Biochemist: The target is the DUF424 family protein from a Candidatus Woesearchaeota archaeon: MNIKIHKTKFSTTVALCDSNLIGKILKDKNPEIKLSERFYKGEDLSEEKVIAILKGANSTNIVGEKSIRIALKAGVIDKENIRKIKGVPFAISIAL

The starting nanobody, numbered sequentially like the target, is: EVQLVESGGGLVQAGGSLRLSCVASGISLDDDINAWYRQPPGNERDWVATIHGDRKTYADSVKGRFTVSRDNAKNTLYLQMNSLEPEDTATYYCWDYKGDIWGQGTLVTVSS

Folding the sequences together gives this model.
Amino acid sequence: MNIKIHKTKFSTTVALCDSNLIGKILKDKNPEIKLSERFYKGEDLSEEKVIAILKGANSTNIVGEKSIRIALKAGVIDKENIRKIKGVPFAISIAL
Amino acid sequence: EVQLVESGGGLVQAGGSLRLSCVASGISLDDDINAWYRQPPGNERDWVATIHGDRKTYADSVKGRFTVSRDNAKNTLYLQMNSLEPEDTATYYCWDYKGDIWGQGTLVTVSS
């Protein structure tokens, strides 16, 4: 899985995406979503390392079936927050 | 050469306390993500705690009992473990994100 850390002076956002989805455009009638490398391409890390990073984040942006499963296991998203575009699940969360 | 060295493990009675240390060399822990993991005997390695800047997070099983901290001047990560239970018996590892490197581990045994 591909994980990228976006740090600002006020918060940290972690983008987690299934590696095979990066660069793809998810076209449905509307909307269209691009899984850009700038936002999603970072380090390819194992699940155990990904969990530690997710748990430390202020917010998360999660895309793909494998990434969603891991984020659910880490407890950083809830099932009710999962949406789909063209069969691809995604979720955005804010941790307090 | 980049190294992480854990220390402070040992045998302790249930209800007791230990402080683990992880000394880094060849890499600065400042402005980094560090985590503690543990591997109970015969089980998979599990996440315990993460420190990133001022943010500290913990596994539910250790919340309220364990405290992660970092001393950047000493380039050392700590895990303060209080109210230890037999289920806390494990080899404890520190991990550094920037270096993607583990320490060798320190064994903690909690007896009842």

Structural biologist: All structures and binding changes here are computed predictions, not measurements.

Biochemist: Take T50W+T57E. In CDR2, binder Thr50 and Thr57 hydrogen-bond to the backbone of target Ala52 and Lys55, respectively. Is my colleague right to expect weaker binding?

Structural biologist: Yes, much weaker in the prediction, with no reliable docking. Tryptophan may crowd the target helix, but this pair cannot separate the edits. The starting design remains the parent, our best so far.

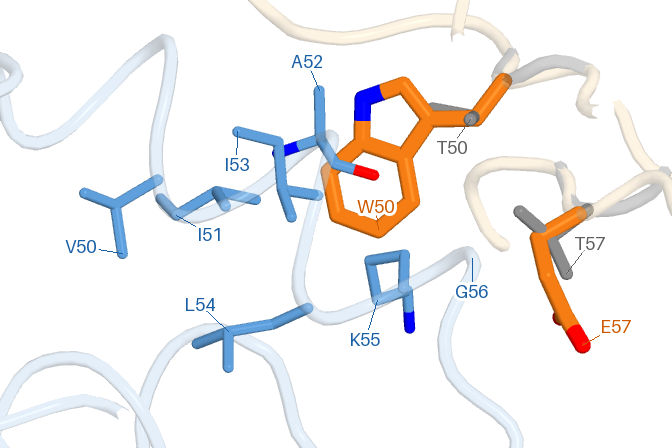
T50W+T57E overlaid on the parent's pose near target Ala52 and Lys55, with old side chains gray, new ones orange and target residues blue. Here and below, any dashes link polar atoms that lie close in one sampled model; the text counts only contacts that most of the models share.

Biochemist: Binder Asp100, in CDR3, forms a salt bridge with target Lys49. After D100E, is predicted binding up, down or flat?

Structural biologist: Far down, and the pose becomes uncertain. The charge is unchanged, so side-chain length probably matters.

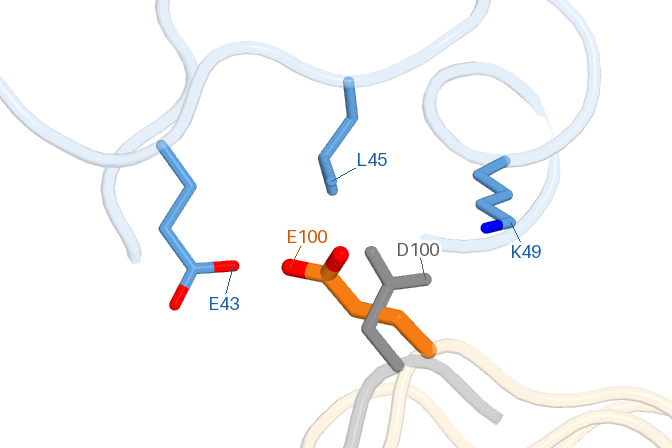
D100E beside target Glu43, Leu45 and Lys49.

Biochemist: Any benefit from K98D? Binder Lys98, in CDR3, has no stable target contact.

Structural biologist: None; it is a predicted liability. Asp98 only grazes target Lys7, and binder Ile33 loses target Ile53. The charge reversal may unsettle the loop.

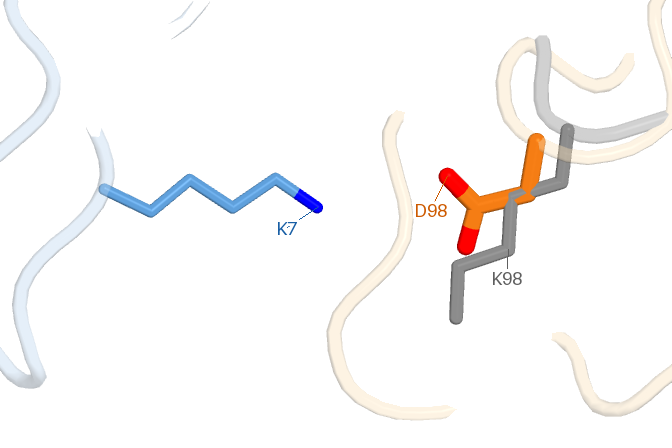
K98D near target Lys7.

Biochemist: D100N neutralizes the binder's partner for target Lys49. Should it bind more poorly?

Structural biologist: Yes, predicted binding falls, with no dependable pose. Asparagine keeps the size, so charge seems to matter too.

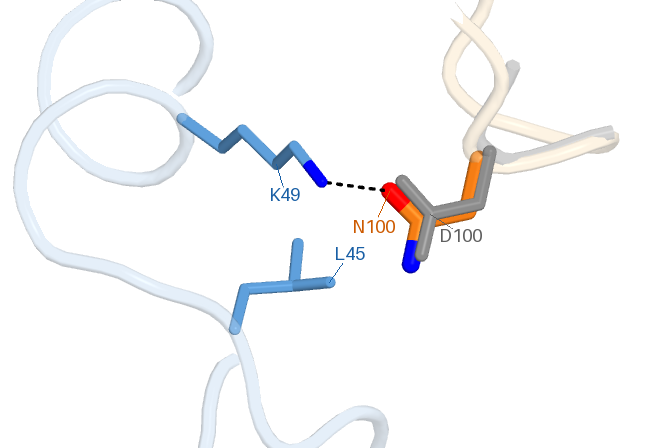
D100N beside target Leu45 and Lys49.

Biochemist: Now T57E alone, where binder Thr57 packs against and hydrogen-bonds to target Lys55. Up, down or flat?

Structural biologist: Flat in the prediction, so the parent stays. Glu57 keeps the packing but loses the backbone bond, while binder Arg55 gains one there, perhaps compensating. That points toward Trp50 in the earlier pair.

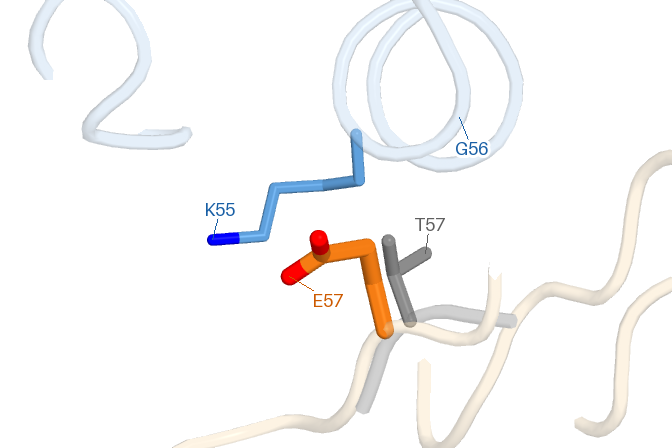
T57E beside target Lys55 and Gly56.

Biochemist: Does W95I help? Binder Trp95, in CDR3, rests on target Lys49 and Ile53.

Structural biologist: No, it is a large predicted liability, without a trustworthy pose. Isoleucine probably cannot cover the surface that the broad ring does.

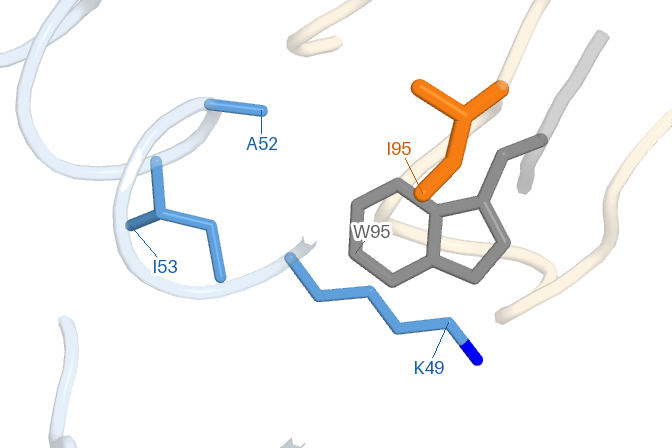
W95I facing target Lys49, Ala52 and Ile53.

Biochemist: Binder Asp31, in CDR1, forms a salt bridge with target Lys7. Would you expect D31S to weaken binding?

Structural biologist: Yes, sharply, and the modelled placement is unreliable. Serine cannot supply the charge that likely anchors this loop.

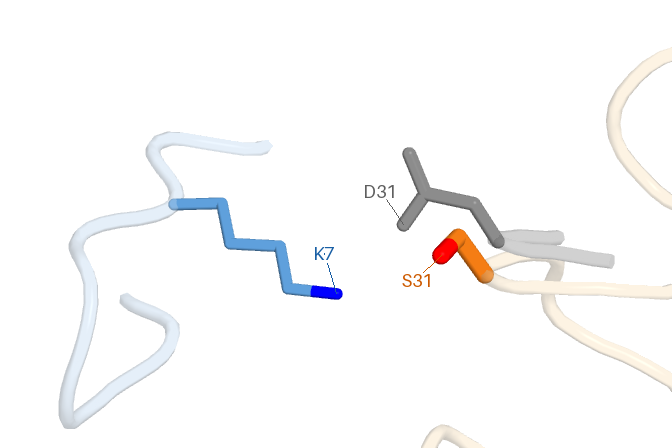
D31S near target Lys7.

Biochemist: T57L replaces the binder threonine lying against target Lys55. Which way does binding move?

Structural biologist: Steeply down in the prediction, with no convincing pose. Since glutamate is tolerated, this spot may need a polar side chain.

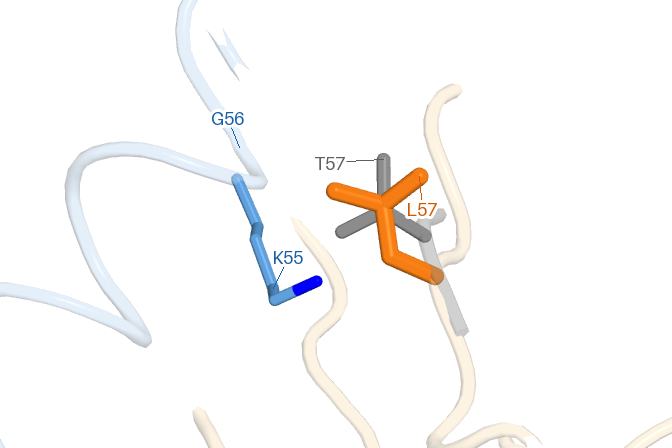
T57L beside target Lys55 and Gly56.

Biochemist: Any gain from D31N, at the binder's salt bridge to target Lys7?

Structural biologist: None; predicted binding drops heavily and the docking is uncertain. Even a similar shape does not suffice, again suggesting a need for charge.

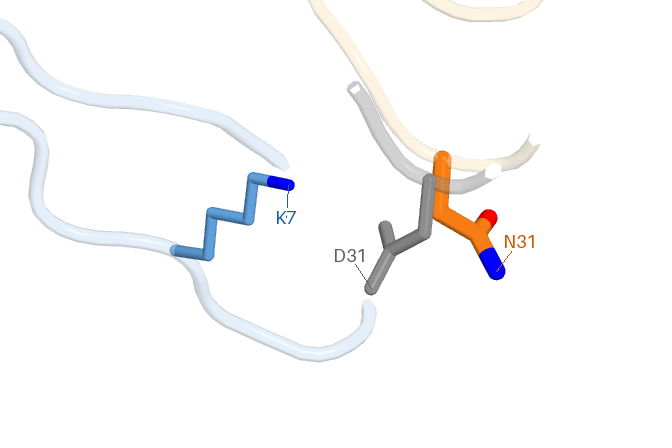
D31N near target Lys7.

Biochemist: Binder Tyr97, in CDR3, packs against target Ile5, Glu43, Leu45 and Ile53. Is Y97H weaker, as my colleague suspects?

Structural biologist: No, it is predicted to bind much more strongly and becomes the parent. His97 hydrogen-bonds to target Glu43 and packs against it and Ile53, while binder Trp47 gains target Ile51. A smaller polar ring may better suit this partly acidic, partly hydrophobic patch.

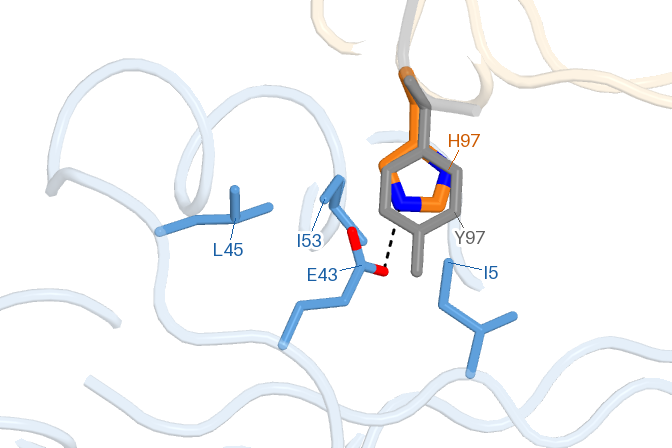
Y97H among target Ile5, Glu43, Leu45 and Ile53.

Biochemist: Binder His52, in CDR2, touches target Thr12. Up, down or flat after H52V?

Structural biologist: Up in the prediction, so Val52 joins the parent. It packs on target Gly56, as binder Thr50 now does, and binder Asp31 adds a backbone hydrogen bond to target Lys7. Binder Arg55 and Trp95 shed some contacts, but a smaller residue may let the loop settle closer.

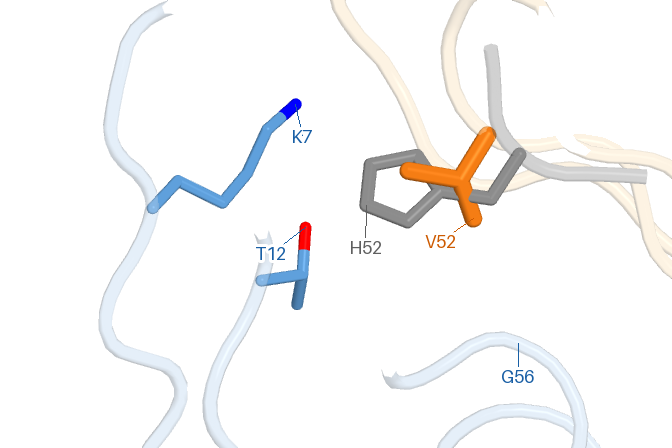
H52V near target Lys7, Thr12 and Gly56.

Biochemist: Does D100K offer anything? It reverses the binder charge paired with target Lys49.

Structural biologist: No, the predicted cost is large. Lys100 pairs with target Glu43 instead, and binder Thr50 and Arg55 lose contacts with target Gly56. The new bridge apparently cannot replace the old.

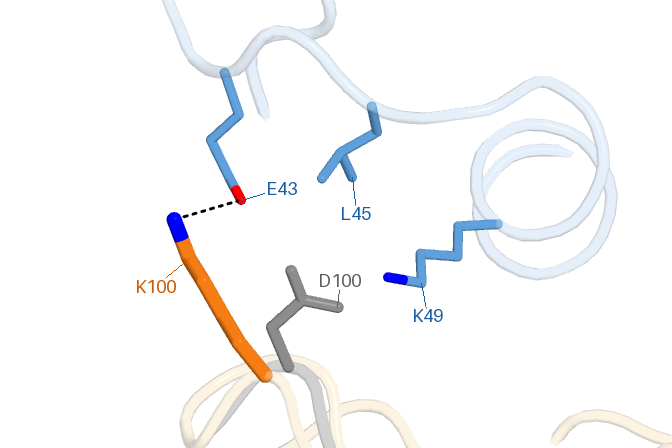
D100K near target Glu43, Leu45 and Lys49.

Biochemist: Consider D32N+R55K. Binder Asp32 brushes target Lys7, and binder Arg55 hydrogen-bonds to the backbone of target Gly56 and Leu96. Is this mutant weaker?

Structural biologist: Yes, far weaker by prediction. Asn32 makes no lasting contact, and Lys55 in the binder merely packs on target Gly56. Losing arginine's hydrogen bonds may matter, though neither edit is isolated.

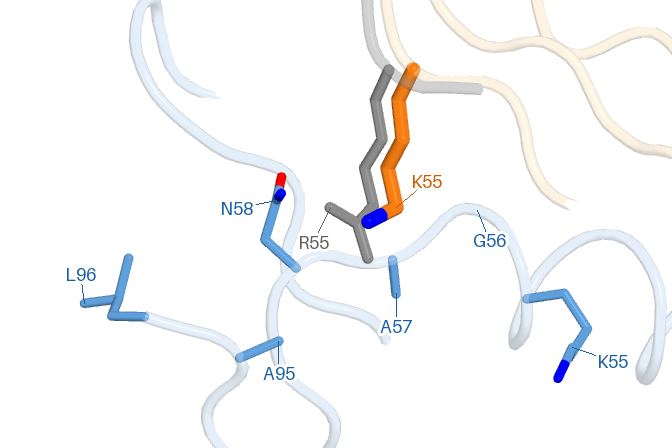
R55K near target Gly56, Ala57 and Leu96.

Biochemist: And V52N+G53N? Binder Val52 sits on target Gly56, while binder Gly53 has no regular contact. Up, down or flat?

Structural biologist: Up, as modelled, and both edits enter the parent. Asn52 hydrogen-bonds to target Lys7, Thr12 and the Gly56 backbone; Asn53 only skims target Lys7 and Lys9. Binder Arg55 gains backbone bonds, though a few contacts elsewhere vanish. The polar network is a plausible cause, but the credit belongs to the pair.

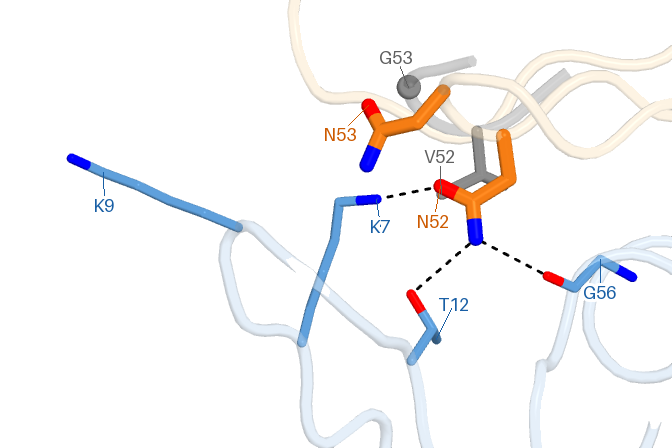
V52N+G53N near target Lys7, Lys9, Thr12 and Gly56.

Biochemist: Any benefit from D31I+D100F? These binder aspartates pair with target Lys7 and Lys49.

Structural biologist: None; it is a severe predicted liability, with no credible pose. Hydrophobic side chains can form neither salt bridge, which probably explains it.

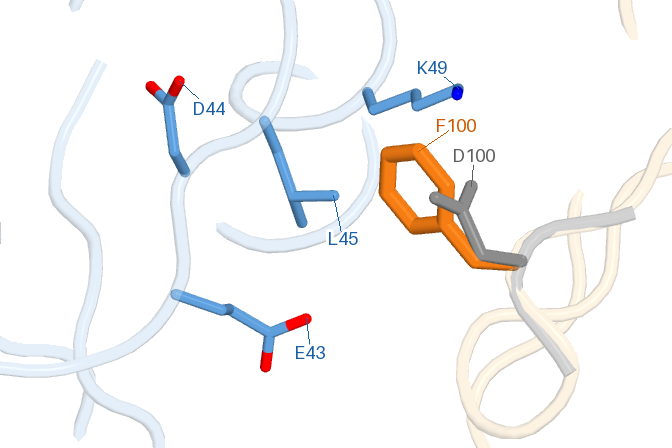
D100F overlaid on the parent's pose near target Glu43, Leu45 and Lys49.

Biochemist: N52D alters the binder residue bonded to target Lys7, Thr12 and Gly56. Is poorer binding the right guess?

Structural biologist: Yes, that is the prediction. Asp52 forms a salt bridge with target Lys7 and keeps Thr12, but loses Gly56. Unlike asparagine, it cannot donate a hydrogen bond to a backbone carbonyl, which may outweigh the added charge.

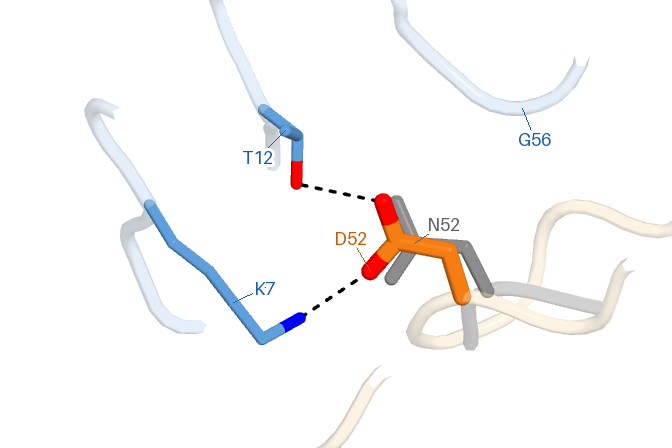
N52D near target Lys7, Thr12 and Gly56.

Biochemist: T50Y+T57I replaces the binder threonines bonded to the backbone of target Ala52 and Lys55. Which direction?

Structural biologist: Well down in the prediction, and the pose is doubtful. Bulk at 50 or a nonpolar side chain at 57 could each be responsible.

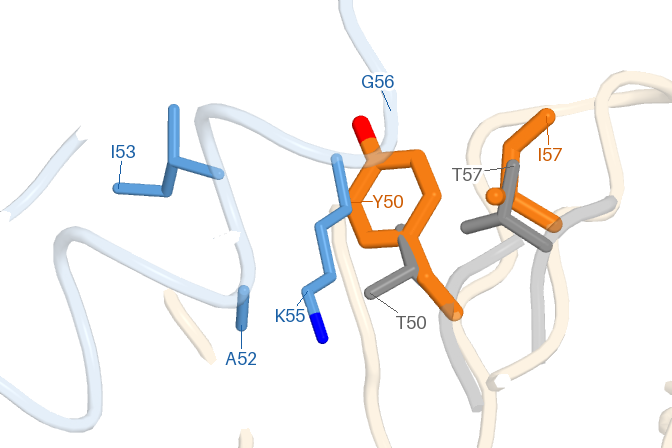
T50Y+T57I facing target Ala52, Ile53, Lys55 and Gly56.

Biochemist: Does N52V+H97Y help? Binder Asn52 bonds to target Lys7, Thr12 and Gly56, and binder His97 to target Glu43.

Structural biologist: No, predicted binding suffers greatly. Val52 packs on target Lys7 and Gly56 without hydrogen bonds, and binder Trp47 and Arg55 lose contacts. Tyr97 still bonds to target Glu43, so that bond alone cannot explain histidine's earlier advantage.

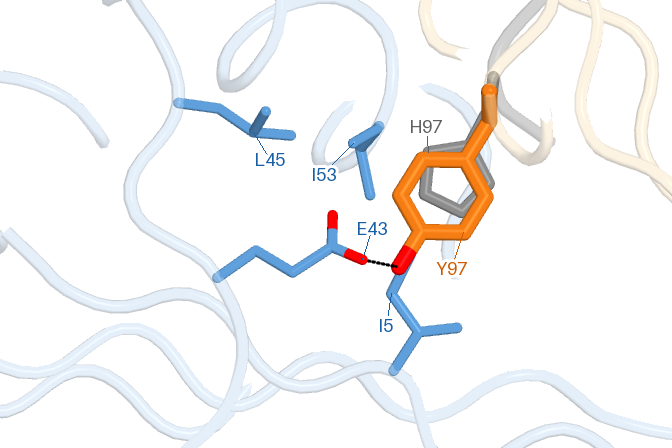
H97Y among target Ile5, Glu43, Leu45 and Ile53.

Biochemist: Binder Arg55 bonds to the backbone of target Lys55 and Ala57 and packs on Gly56. Is R55H weaker, as my colleague expects?

Structural biologist: Yes, by prediction. Histidine keeps target Gly56 and Ala57 but loses the bond to target Lys55. Its shorter reach may be the cost, despite small contact gains elsewhere.

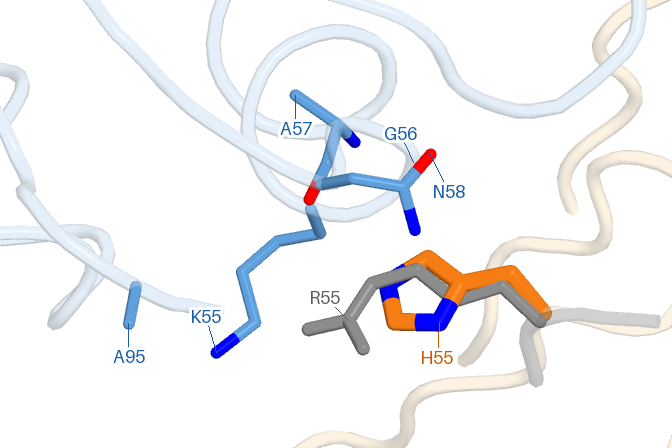
R55H near target Lys55, Gly56 and Ala57.

Biochemist: Which design comes out best?

Structural biologist: The one carrying H52N+G53N+Y97H, predicted to bind far better than the start, with a confidently modelled interface: EVQLVESGGGLVQAGGSLRLSCVASGISLDDDINAWYRQPPGNERDWVATINNDRKTYADSVKGRFTVSRDNAKNTLYLQMNSLEPEDTATYYCWDHKGDIWGQGTLVTVSS

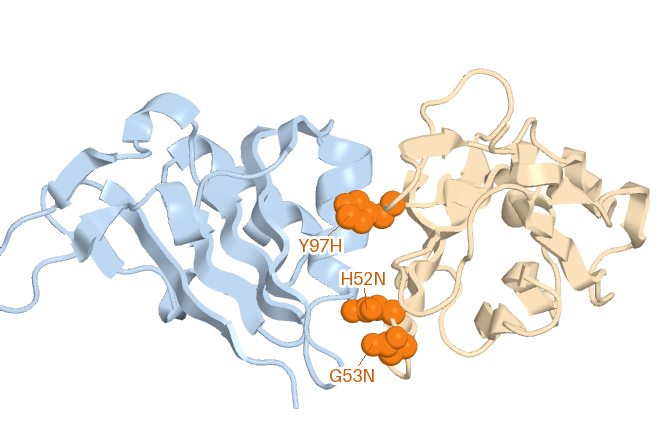
The final complex, with the target pale blue, the binder pale orange and side chains that differ from the start as orange spheres.

Biochemist: So what does this target want from a binder?

Structural biologist: The predictions favor aspartates at binder positions 31 and 100, facing target Lys7 and Lys49, a broad tryptophan at 95 over target Lys49 and Ile53, and histidine at 97 beside target Glu43. In CDR2 they favor asparagines at 52 and 53, with Arg55, Thr50 and a polar residue at 57 along the target backbone from Ala52 to Ala57. Binder framework residues Tyr37, Arg45, Trp47 and Trp102 also contact that helix, though no mutant tests them.

They argue against neutralizing either aspartate, lengthening or reversing Asp100, shrinking Trp95 or Arg55, and placing an acid at 52 or 98, a hydrophobic residue at 57 or, less certainly, a large ring at 50. A new salt bridge is no predicted gain when it displaces better contacts.